# Fitting a minibinder to a Streptomycetaceae monooxygenase

A tryptophan on one of the target's helices is the landmark of this site, offering a broad aromatic face among arginines and polar loops. The target is a monooxygenase from Streptomycetaceae, possibly one domain of it, and the binder is a 65-residue helical miniprotein.

Target sequence: MTTSAAALSPPAAGTGTKPPLRRVLGKFATGVAVIASQGERGPVGVLVNSFTSVSLTPPSVLFCISTASRTWPSIERSGFFAASFLADGQRTAAERFWRSDDDRFSGSPVMTASTGAPVLSEALGYVDCKVTDVLTRDDHHVVLGEVVDAGVLNAGRPLLFFEGAWNTAQEPAA

Starting binder: SLYDILELFRKLPPGAISGLDYFNVDAIHSEEEAKKFVFDILVEDLGKTEEEAEEITEEIAEEVR

Co-folded model of the target and the binder:
């Protein structure tokens, strides 16, 4: 039996039910980044939308990652990561990070940053980081990094995440 | 072996998934965990009973196989 759209519809507005936190958080539009490190069998990485800058002087950033992540052990072991900021043309590359297999980087050109961390060379830009602190809360790590190198790589518009779906930046109005 | 988690997410309404859930895929290690993820959203966020959620989860899983 095919699952109907009605069975999956959210509750109607104005029912007196508080909206789920997931829906509320989805109103905060974000970019997306691949956080990557060098693993024993090649690049490893995870897609996040939790990346943010912390400070410019000294240069620092953070991101959040699940304590059950299969990527975190490699980041923890190496002490380094790169964050690649994805362009709207990289939706297919981003979607590979939803797969459970080891082929997340197939079809994506990779360059090696100065720390050894992998960077997706088709991204808009990247930061190359040393882990400086890790705060574990509940089921996630908050990972801070010092930026040791950074670059702007390609022109383009960002891949965005909004209301649980991929989105793109609209051209500026004339 | 594992379900295509992308296809499972596409069956849920966009507002049912946040960045923490959407990008928590790296923490999903089995088909049972993927199905539990869908089940939990149906109960916690979409107001289904556990019996309804189990049925819907199986229907979604069959549709993506």
């Amino acid at each position: 039996m095919t699952t109907s759209a009605a069975a999956l519809s959210p509750p109607a507005a104005g029912t007196g039910t508080k909206p789920p936190l997931r829906r509320v958080l989805g109103k905060f539009a974000t970019g997306v980044a691949v956080i990557a490190s060098q693993g024993e069998r090649g690049p490893v990485g995870v897609l996040v939308n939790s990346f943010t800058s912390v400070s410019l002087t000294p240069p620092s950033v953070l991101f959040c990652i699940s304590t059950a992540s299969r990527t975190w052990p490699s980041i923890e072991r190496s002490g380094f990561f790169a964050a690649s900021f994805l362009a709207d043309g990289q939706r297919t590359a981003a979607e590979r990070f939803w797969r459970s297999d080891d082929d997340r980087f197939s079809g994506s050109p990779v360059m090696t940053a100065s720390t050894g961390a992998p960077v997706l060379s088709e991204a808009l830009g990247y930061v190359d980081c040393k882990v400086t602190d890790v705060l574990t809360r509940d089921d996630h790590h908050v990972v801070l990094g010092e930026v040791v190198d950074a670059g702007v790589l390609n022109a383009g518009r960002p891949l965005l995440f909004f209301e649980g779906a991929w989105n793109t930046a609209q051209e500026p109005a004339a | 072996s594992l379900y295509d988690i992308l296809e499972l997410f596409r069956k849920l309404p966009p507002g049912a998934i946040s960045g923490l859930d959407y990008f928590n895929v790296d923490a999903i290690h089995s088909e049972e965990e993927a199905k539990k993820f869908v089940f939990d959203i149906l109960v916690e966020d979409l107001g289904k009973t556990e019996e309804e959620a189990e049925e819907i989860t199986e229907e979604i899983a069959e549709e993506v196989r």

All structures and effects on binding here were computed, not measured. Each round applied swaps to the parent sequence, meaning the best binder so far.

## Round 1: Y22F + N24D

Both swaps lay in the binder's second helix, where Y22 rested against target W98 and F161, and N24 hydrogen-bonded to target S66. The predicted effect on binding was about nil, and the parent sequence stayed.

F22 added target W166 to its aromatic neighbors, while D24 bonded to target H140 instead of S66. The swaps may each have mattered little, or they may have cancelled out.

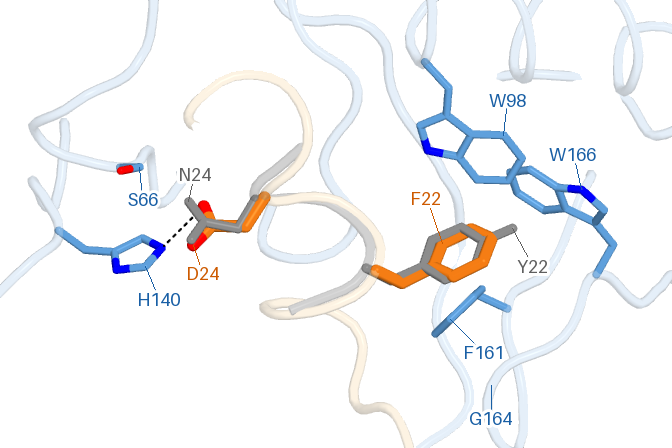
Y22F + N24D near target S66, W98, H140, F161 and W166, with old side chains gray, new ones orange and target residues blue. Throughout, dashed lines are the polar contacts of just the one model drawn; the text follows the consensus of the predictions, so the two can differ.

## Round 2: P13A + N24D + V25T

Binder loop residue P13 had no steady partner, N24 bonded to target S66, and V25 in helix 2 leaned on target W98. Predicted affinity was higher, and this variant became the parent sequence.

A13 and D24 only grazed target L8 and S66, respectively. T25 stayed against W98, and binder Y3 gained contacts with target R70, R99 and S100. Threonine adds a hydroxyl to a valine-like shape, which may suit this partly polar surface, though its contribution was not isolated.

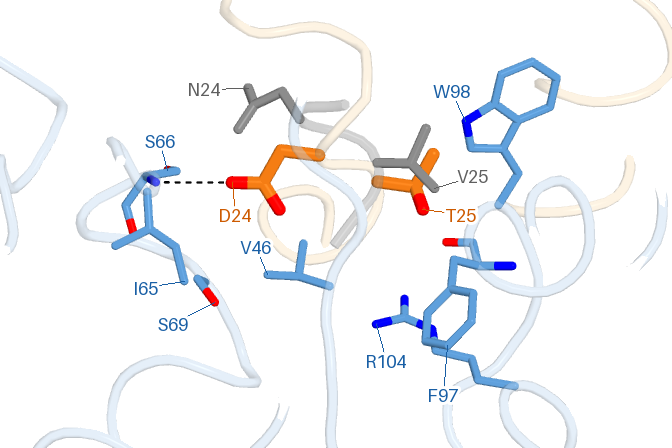
N24D + V25T near target S66, S69, F97 and W98.

## Round 3: L12Q + A13S + T57V

Binder L12 in helix 1 lay against target L8, which A13 brushed, while T57 in helix 4 had no lasting contact. The swaps weakened predicted affinity and were dropped.

Q12 kept the L8 contact and bonded to the backbone of target T3, while contacts at the other two positions were unchanged. Placing polar groups beside a leucine may have cost more than the new bond returned.

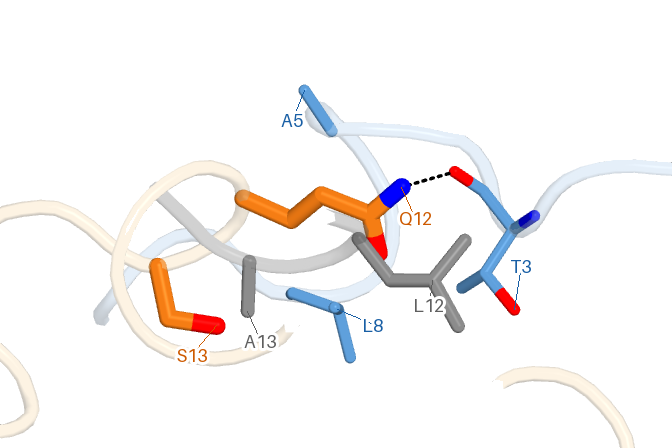
L12Q + A13S near target T3, A5 and L8.

## Round 4: Y22F + L46E

Binder Y22 now touched target F161, and loop residue L46 sat against target L8 and P10. The computed effect on binding was favorable, so both swaps were carried forward.

F22 nestled among target W98, F161 and W166 and made a backbone hydrogen bond to W98. E46 formed a salt bridge with target R23. Either could have helped, but Y22F had brought no net gain in round 1, so any benefit from it probably depended on the surrounding sequence.

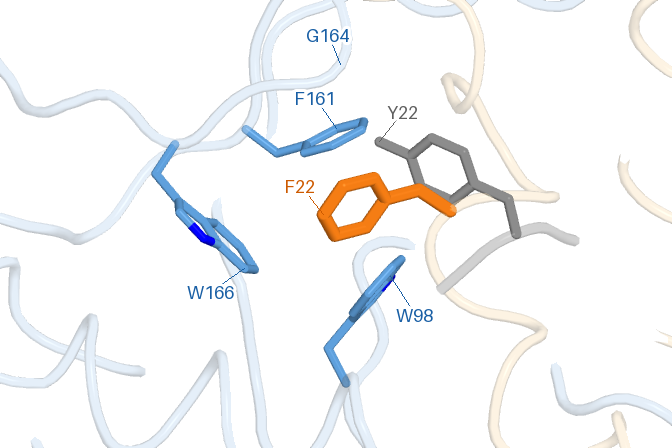
Y22F among target W98, F161, G164 and W166.

## Round 5: A13S + G19N + F22Y

In the binder's first loop, A13 touched target L8, and G19 skimmed target R22, L25, G26 and F161. Binder F22 occupied the aromatic cluster. Predicted affinity was far lower, and the parent sequence stood.

S13 still met L8, N19 grazed target L25 and N49, and Y22 lost both W166 and the backbone bond to W98. The cluster may accommodate a hydroxyl poorly, or the loop may need glycine's small size and flexibility.

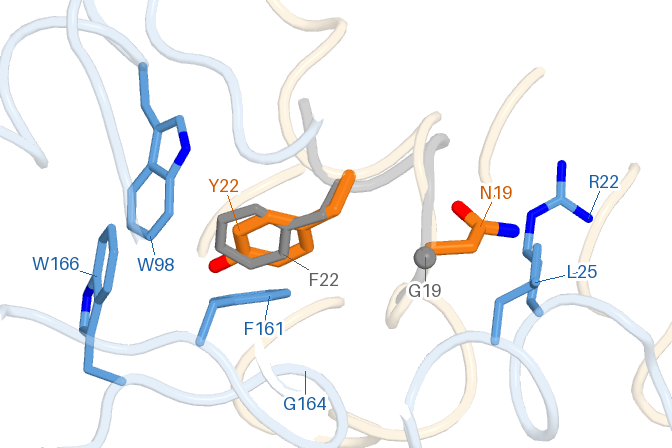
G19N + F22Y near target L25, W98, F161 and W166.

## Round 6: E7L + D26Q

Binder E7 in helix 1 touched target W98 and paired with R99, though it lay near the like-charged E95. Binder D26 in helix 2 hydrogen-bonded to target S69, R70 and T71 and formed a salt bridge with R104. The pair weakened modelled affinity and was discarded.

L7 had no steady contact, and Q26 shifted toward target L47, F97 and W98. Removing two negative charges beside arginines probably hurt, and the longer glutamine did not reproduce aspartate's bonding network.

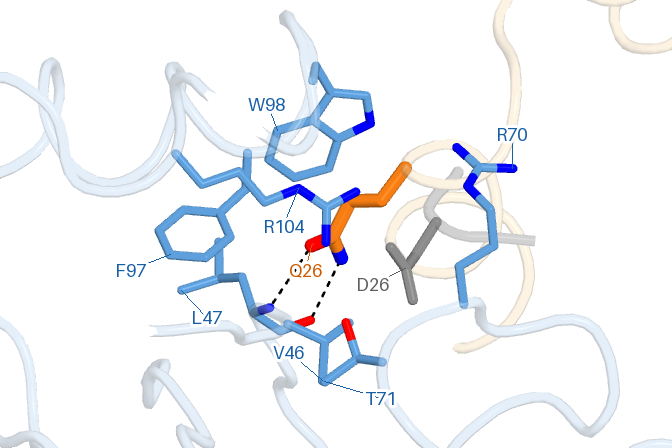
D26Q near target L47, R70, T71, W98 and R104.

## Round 7: I17L + L20P + E46L

Binder loop residue I17 lightly touched target W98, F161 and G164. L20 in helix 2 met target H140, and E46 paired with target R23. The predicted effect was favorable, and all three swaps entered the parent sequence.

L17 remained a glancing contact, binder P20 settled against target L25, and the restored L46 met target P10. Proline often suits the start of a helix and may have steadied this one. The R23 salt bridge appeared dispensable.

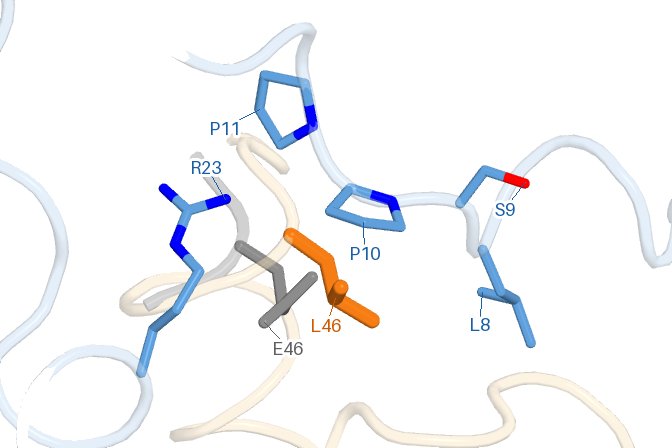
E46L near target L8, P10 and R23.

## Round 8: F23A + T25N + H29M

Binder F23 in helix 2 contacted target L47, V48, N49, F161 and W166. T25 hydrogen-bonded to target W98 and S100, while loop residue H29 bonded to the backbone of target A68 and lay against R70. Predicted affinity fell far below that of the parent sequence, which was kept.

The variant could not be placed reliably, so its contacts are unknown. Trimming a well-surrounded ring to a methyl group is a plausible cause, although the other swaps also altered bonding side chains.

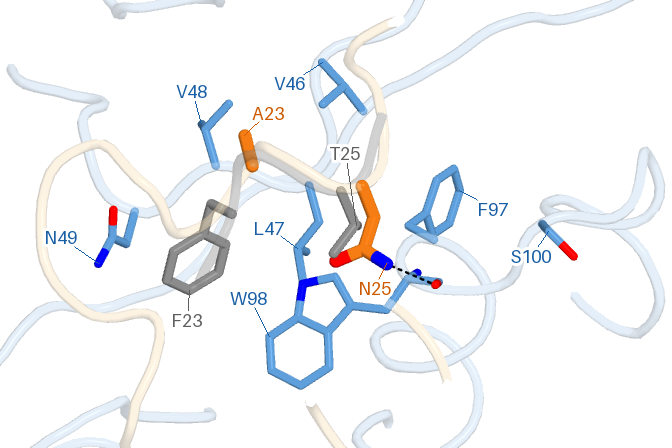
F23A + T25N with target L47, V48, N49, W98 and S100.

## Round 9: A13T + P20I + L42K

Binder A13 and helix 3 residue L42 both grazed target L8, and binder P20 rested on target L25. These swaps sharply weakened predicted affinity and were not retained.

T13 and K42 made no steady contact, I20 only brushed target H140, and binder L12 lost target A5 and L8. Losing proline's rigidity or disturbing the nonpolar patch around L8 could explain the drop.

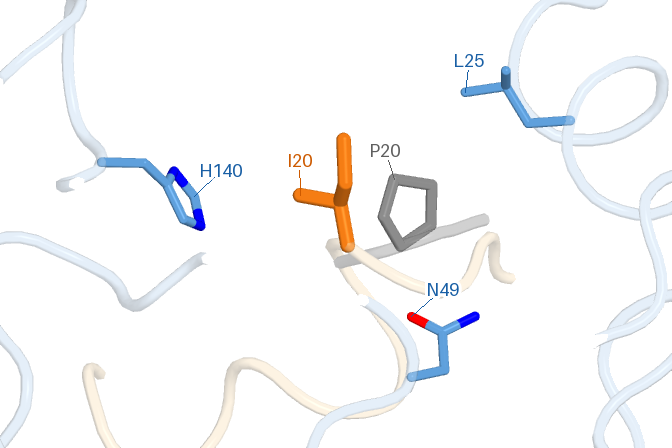
P20I near target L25, N49 and H140.

## Round 10: E44R + L46Y

Binder E44 in helix 3 formed a salt bridge with target R22, and L46 touched target P10. The computed effect was strongly unfavorable, leaving the parent sequence in place.

R44 put a positive charge beside R22, while Y46 spread across target L8, S9 and P10. Turning attraction into repulsion is the likeliest explanation, though the bulkier tyrosine may have contributed.

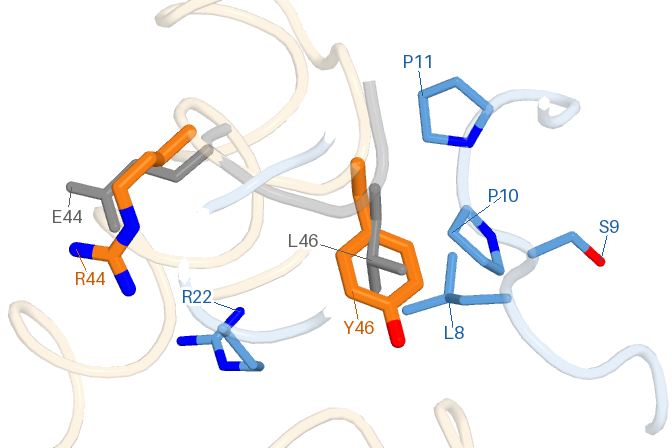
E44R + L46Y near target L8, S9, P10 and R22.

## Round 11: R10F + F22Y + A27S

Binder R10 in helix 1 paired with target E95 and leaned on W98. In helix 2, F22 sat in the aromatic cluster and A27 touched target A68. Predicted affinity was much lower, and the variant was set aside.

F10 kept W98 but lost the salt bridge, S27 stayed on A68, and Y22 left the cluster, merely grazing target R22. As in round 5, tyrosine was a suspect, but it had not been changed alone.

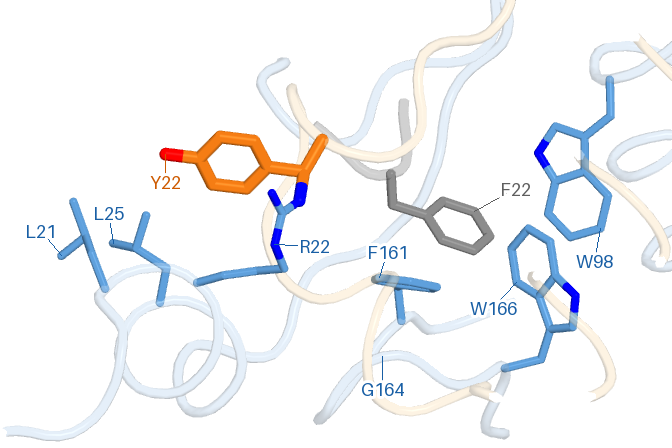
F22Y with target R22, W98, F161 and W166.

## Round 12: D26N + I28A

Binder D26 held its hydrogen bonds with target S69, R70 and T71 and salt bridges with R70 and R104. Loop residue I28 only skimmed target R70. The swaps greatly weakened predicted affinity and were rejected.

No dependable bound arrangement emerged. Asparagine has nearly aspartate's shape without its charge, which suggests that the charge mattered, although I28 may also have supported the binder's fold.

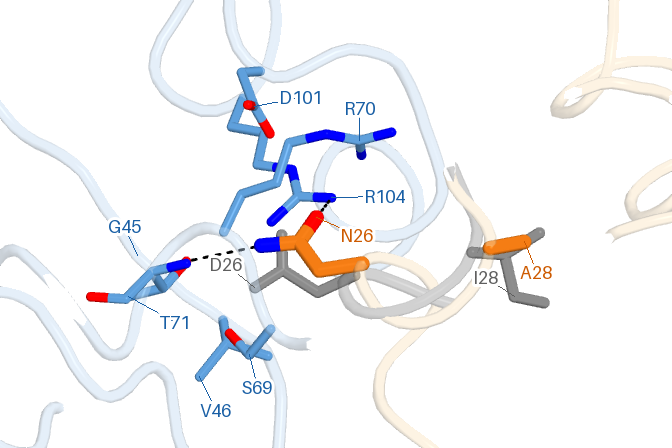
D26N + I28A with target S69, R70, T71 and R104.

## Round 13: D26K + G47L

Binder D26 again started out paired with target R70 and R104, while loop residue G47 lightly touched target P11. The modelled effect was strongly unfavorable, and neither swap was kept.

The binder's placement was uncertain. Lysine would be expected to repel both arginines, and leucine might also have strained a loop built around glycine.

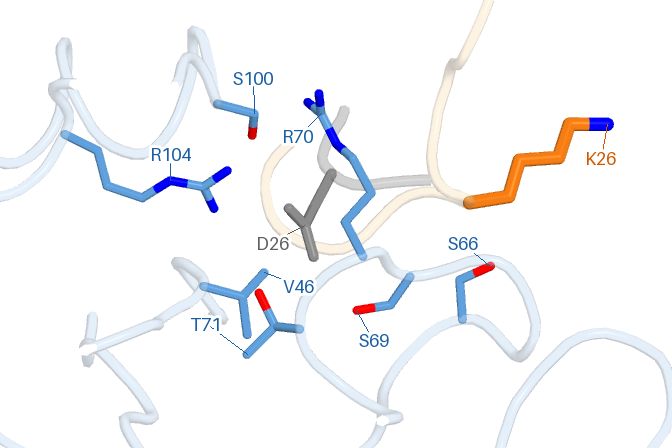
D26K laid onto the parent's pose, near target S69, R70, T71 and R104.

## Round 14: L6M + P20H + H29E

Binder L6 in helix 1 touched target W98, binder P20 met target L25, and H29 engaged target A68 and R70. Predicted affinity was far lower, so the parent sequence remained.

H20 hydrogen-bonded to target H140, but M6 and E29 had no steady partners, and binder R10 lost its salt bridge to target E95. These losses probably outweighed the new bond. Placing an acid near R70 did not by itself create a salt bridge.

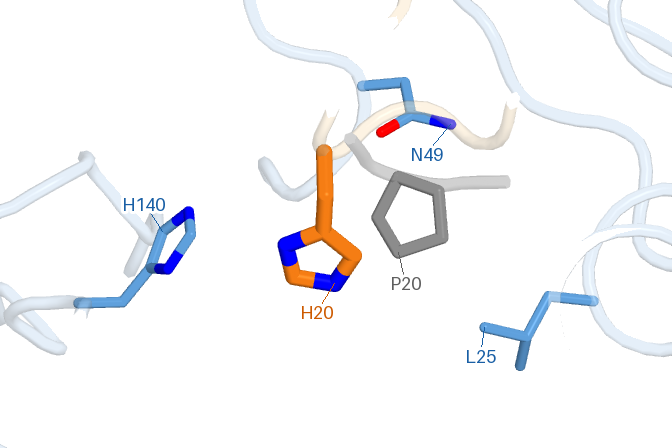
P20H near target L25, N49 and H140.

## Round 15: D21Y + F23Y + D26W

In binder helix 2, D21 paired with target R22, F23 lay against target L47 to N49, F161 and W166, and D26 bridged target R70 and R104. The swaps severely weakened computed affinity and were abandoned.

There was no trustworthy pose to inspect. Replacing two acids with large rings presumably removed their salt bridges and crowded the interface.

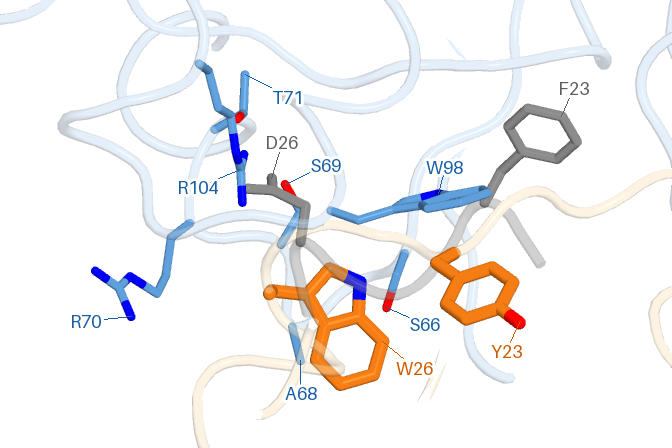
F23Y + D26W with target S69, R70, T71, W98 and R104.

## Round 16: G19D + E44Y + K48F

Binder G19 brushed target R22 and F161, E44 paired with R22, and loop residue K48 bonded to the backbone of target A7. The predicted effect was strongly unfavorable, and the parent sequence was retained.

Only glancing contacts resulted: D19 with target N49 and F161, Y44 with target P20, and F48 with target S9. Binder F22 also lost its backbone bond to target W98. The missing polar bonds may have been responsible, or a side chain at position 19 may have displaced helix 2.

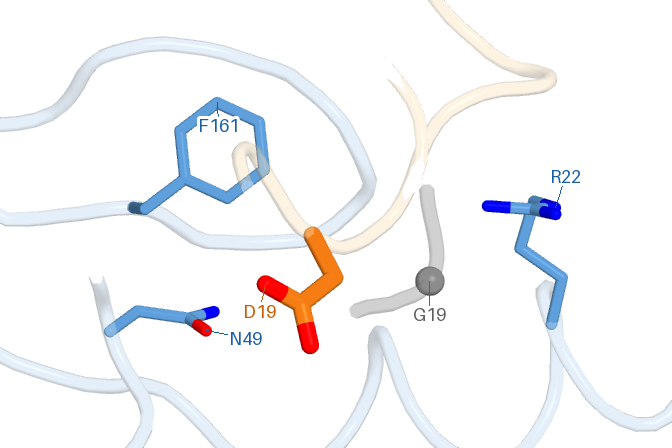
G19D near target R22, N49 and F161.

## What this target wants

The best design came from round 7 and was predicted to bind far better than the start. It carried P13A + I17L + L20P + Y22F + N24D + V25T.

Final binder: SLYDILELFRKLAPGALSGPDFFDTDAIHSEEEAKKFVFDILVEDLGKTEEEAEEITEEIAEEVR

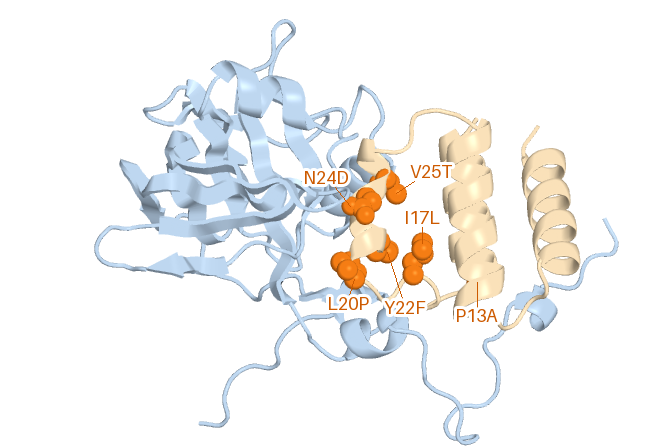
The final complex, with the target pale blue, the binder pale orange and side chains that differ from the start as orange spheres.

The predictions favor an interface centered on binder helix 2, although swaps always came in groups, so individual preferences are inferences. Position 26 appears to need aspartate, whose short, charged side chain engages target S69, R70, T71 and R104. Phenylalanines at 22 and 23 suit the aromatic cluster of target W98, F161 and W166. Threonine at 25 offers both packing and hydrogen bonds, and glycine at 19 followed by proline at 20 suits the entry to the helix.

Around that center, the predictions favor complementary charges: binder acids at 21, 44 and 45 for target R22, acids at 4 and 7 for target R99, and arginine at 10 for target E95. They also favor keeping binder L6 against target W98, binder L12 against target L8, and binder H29 beside target A68 and R70. They argue against neutralizing or reversing the paired acids, shrinking F23, adding hydroxyls to the central rings, or giving position 19 a side chain.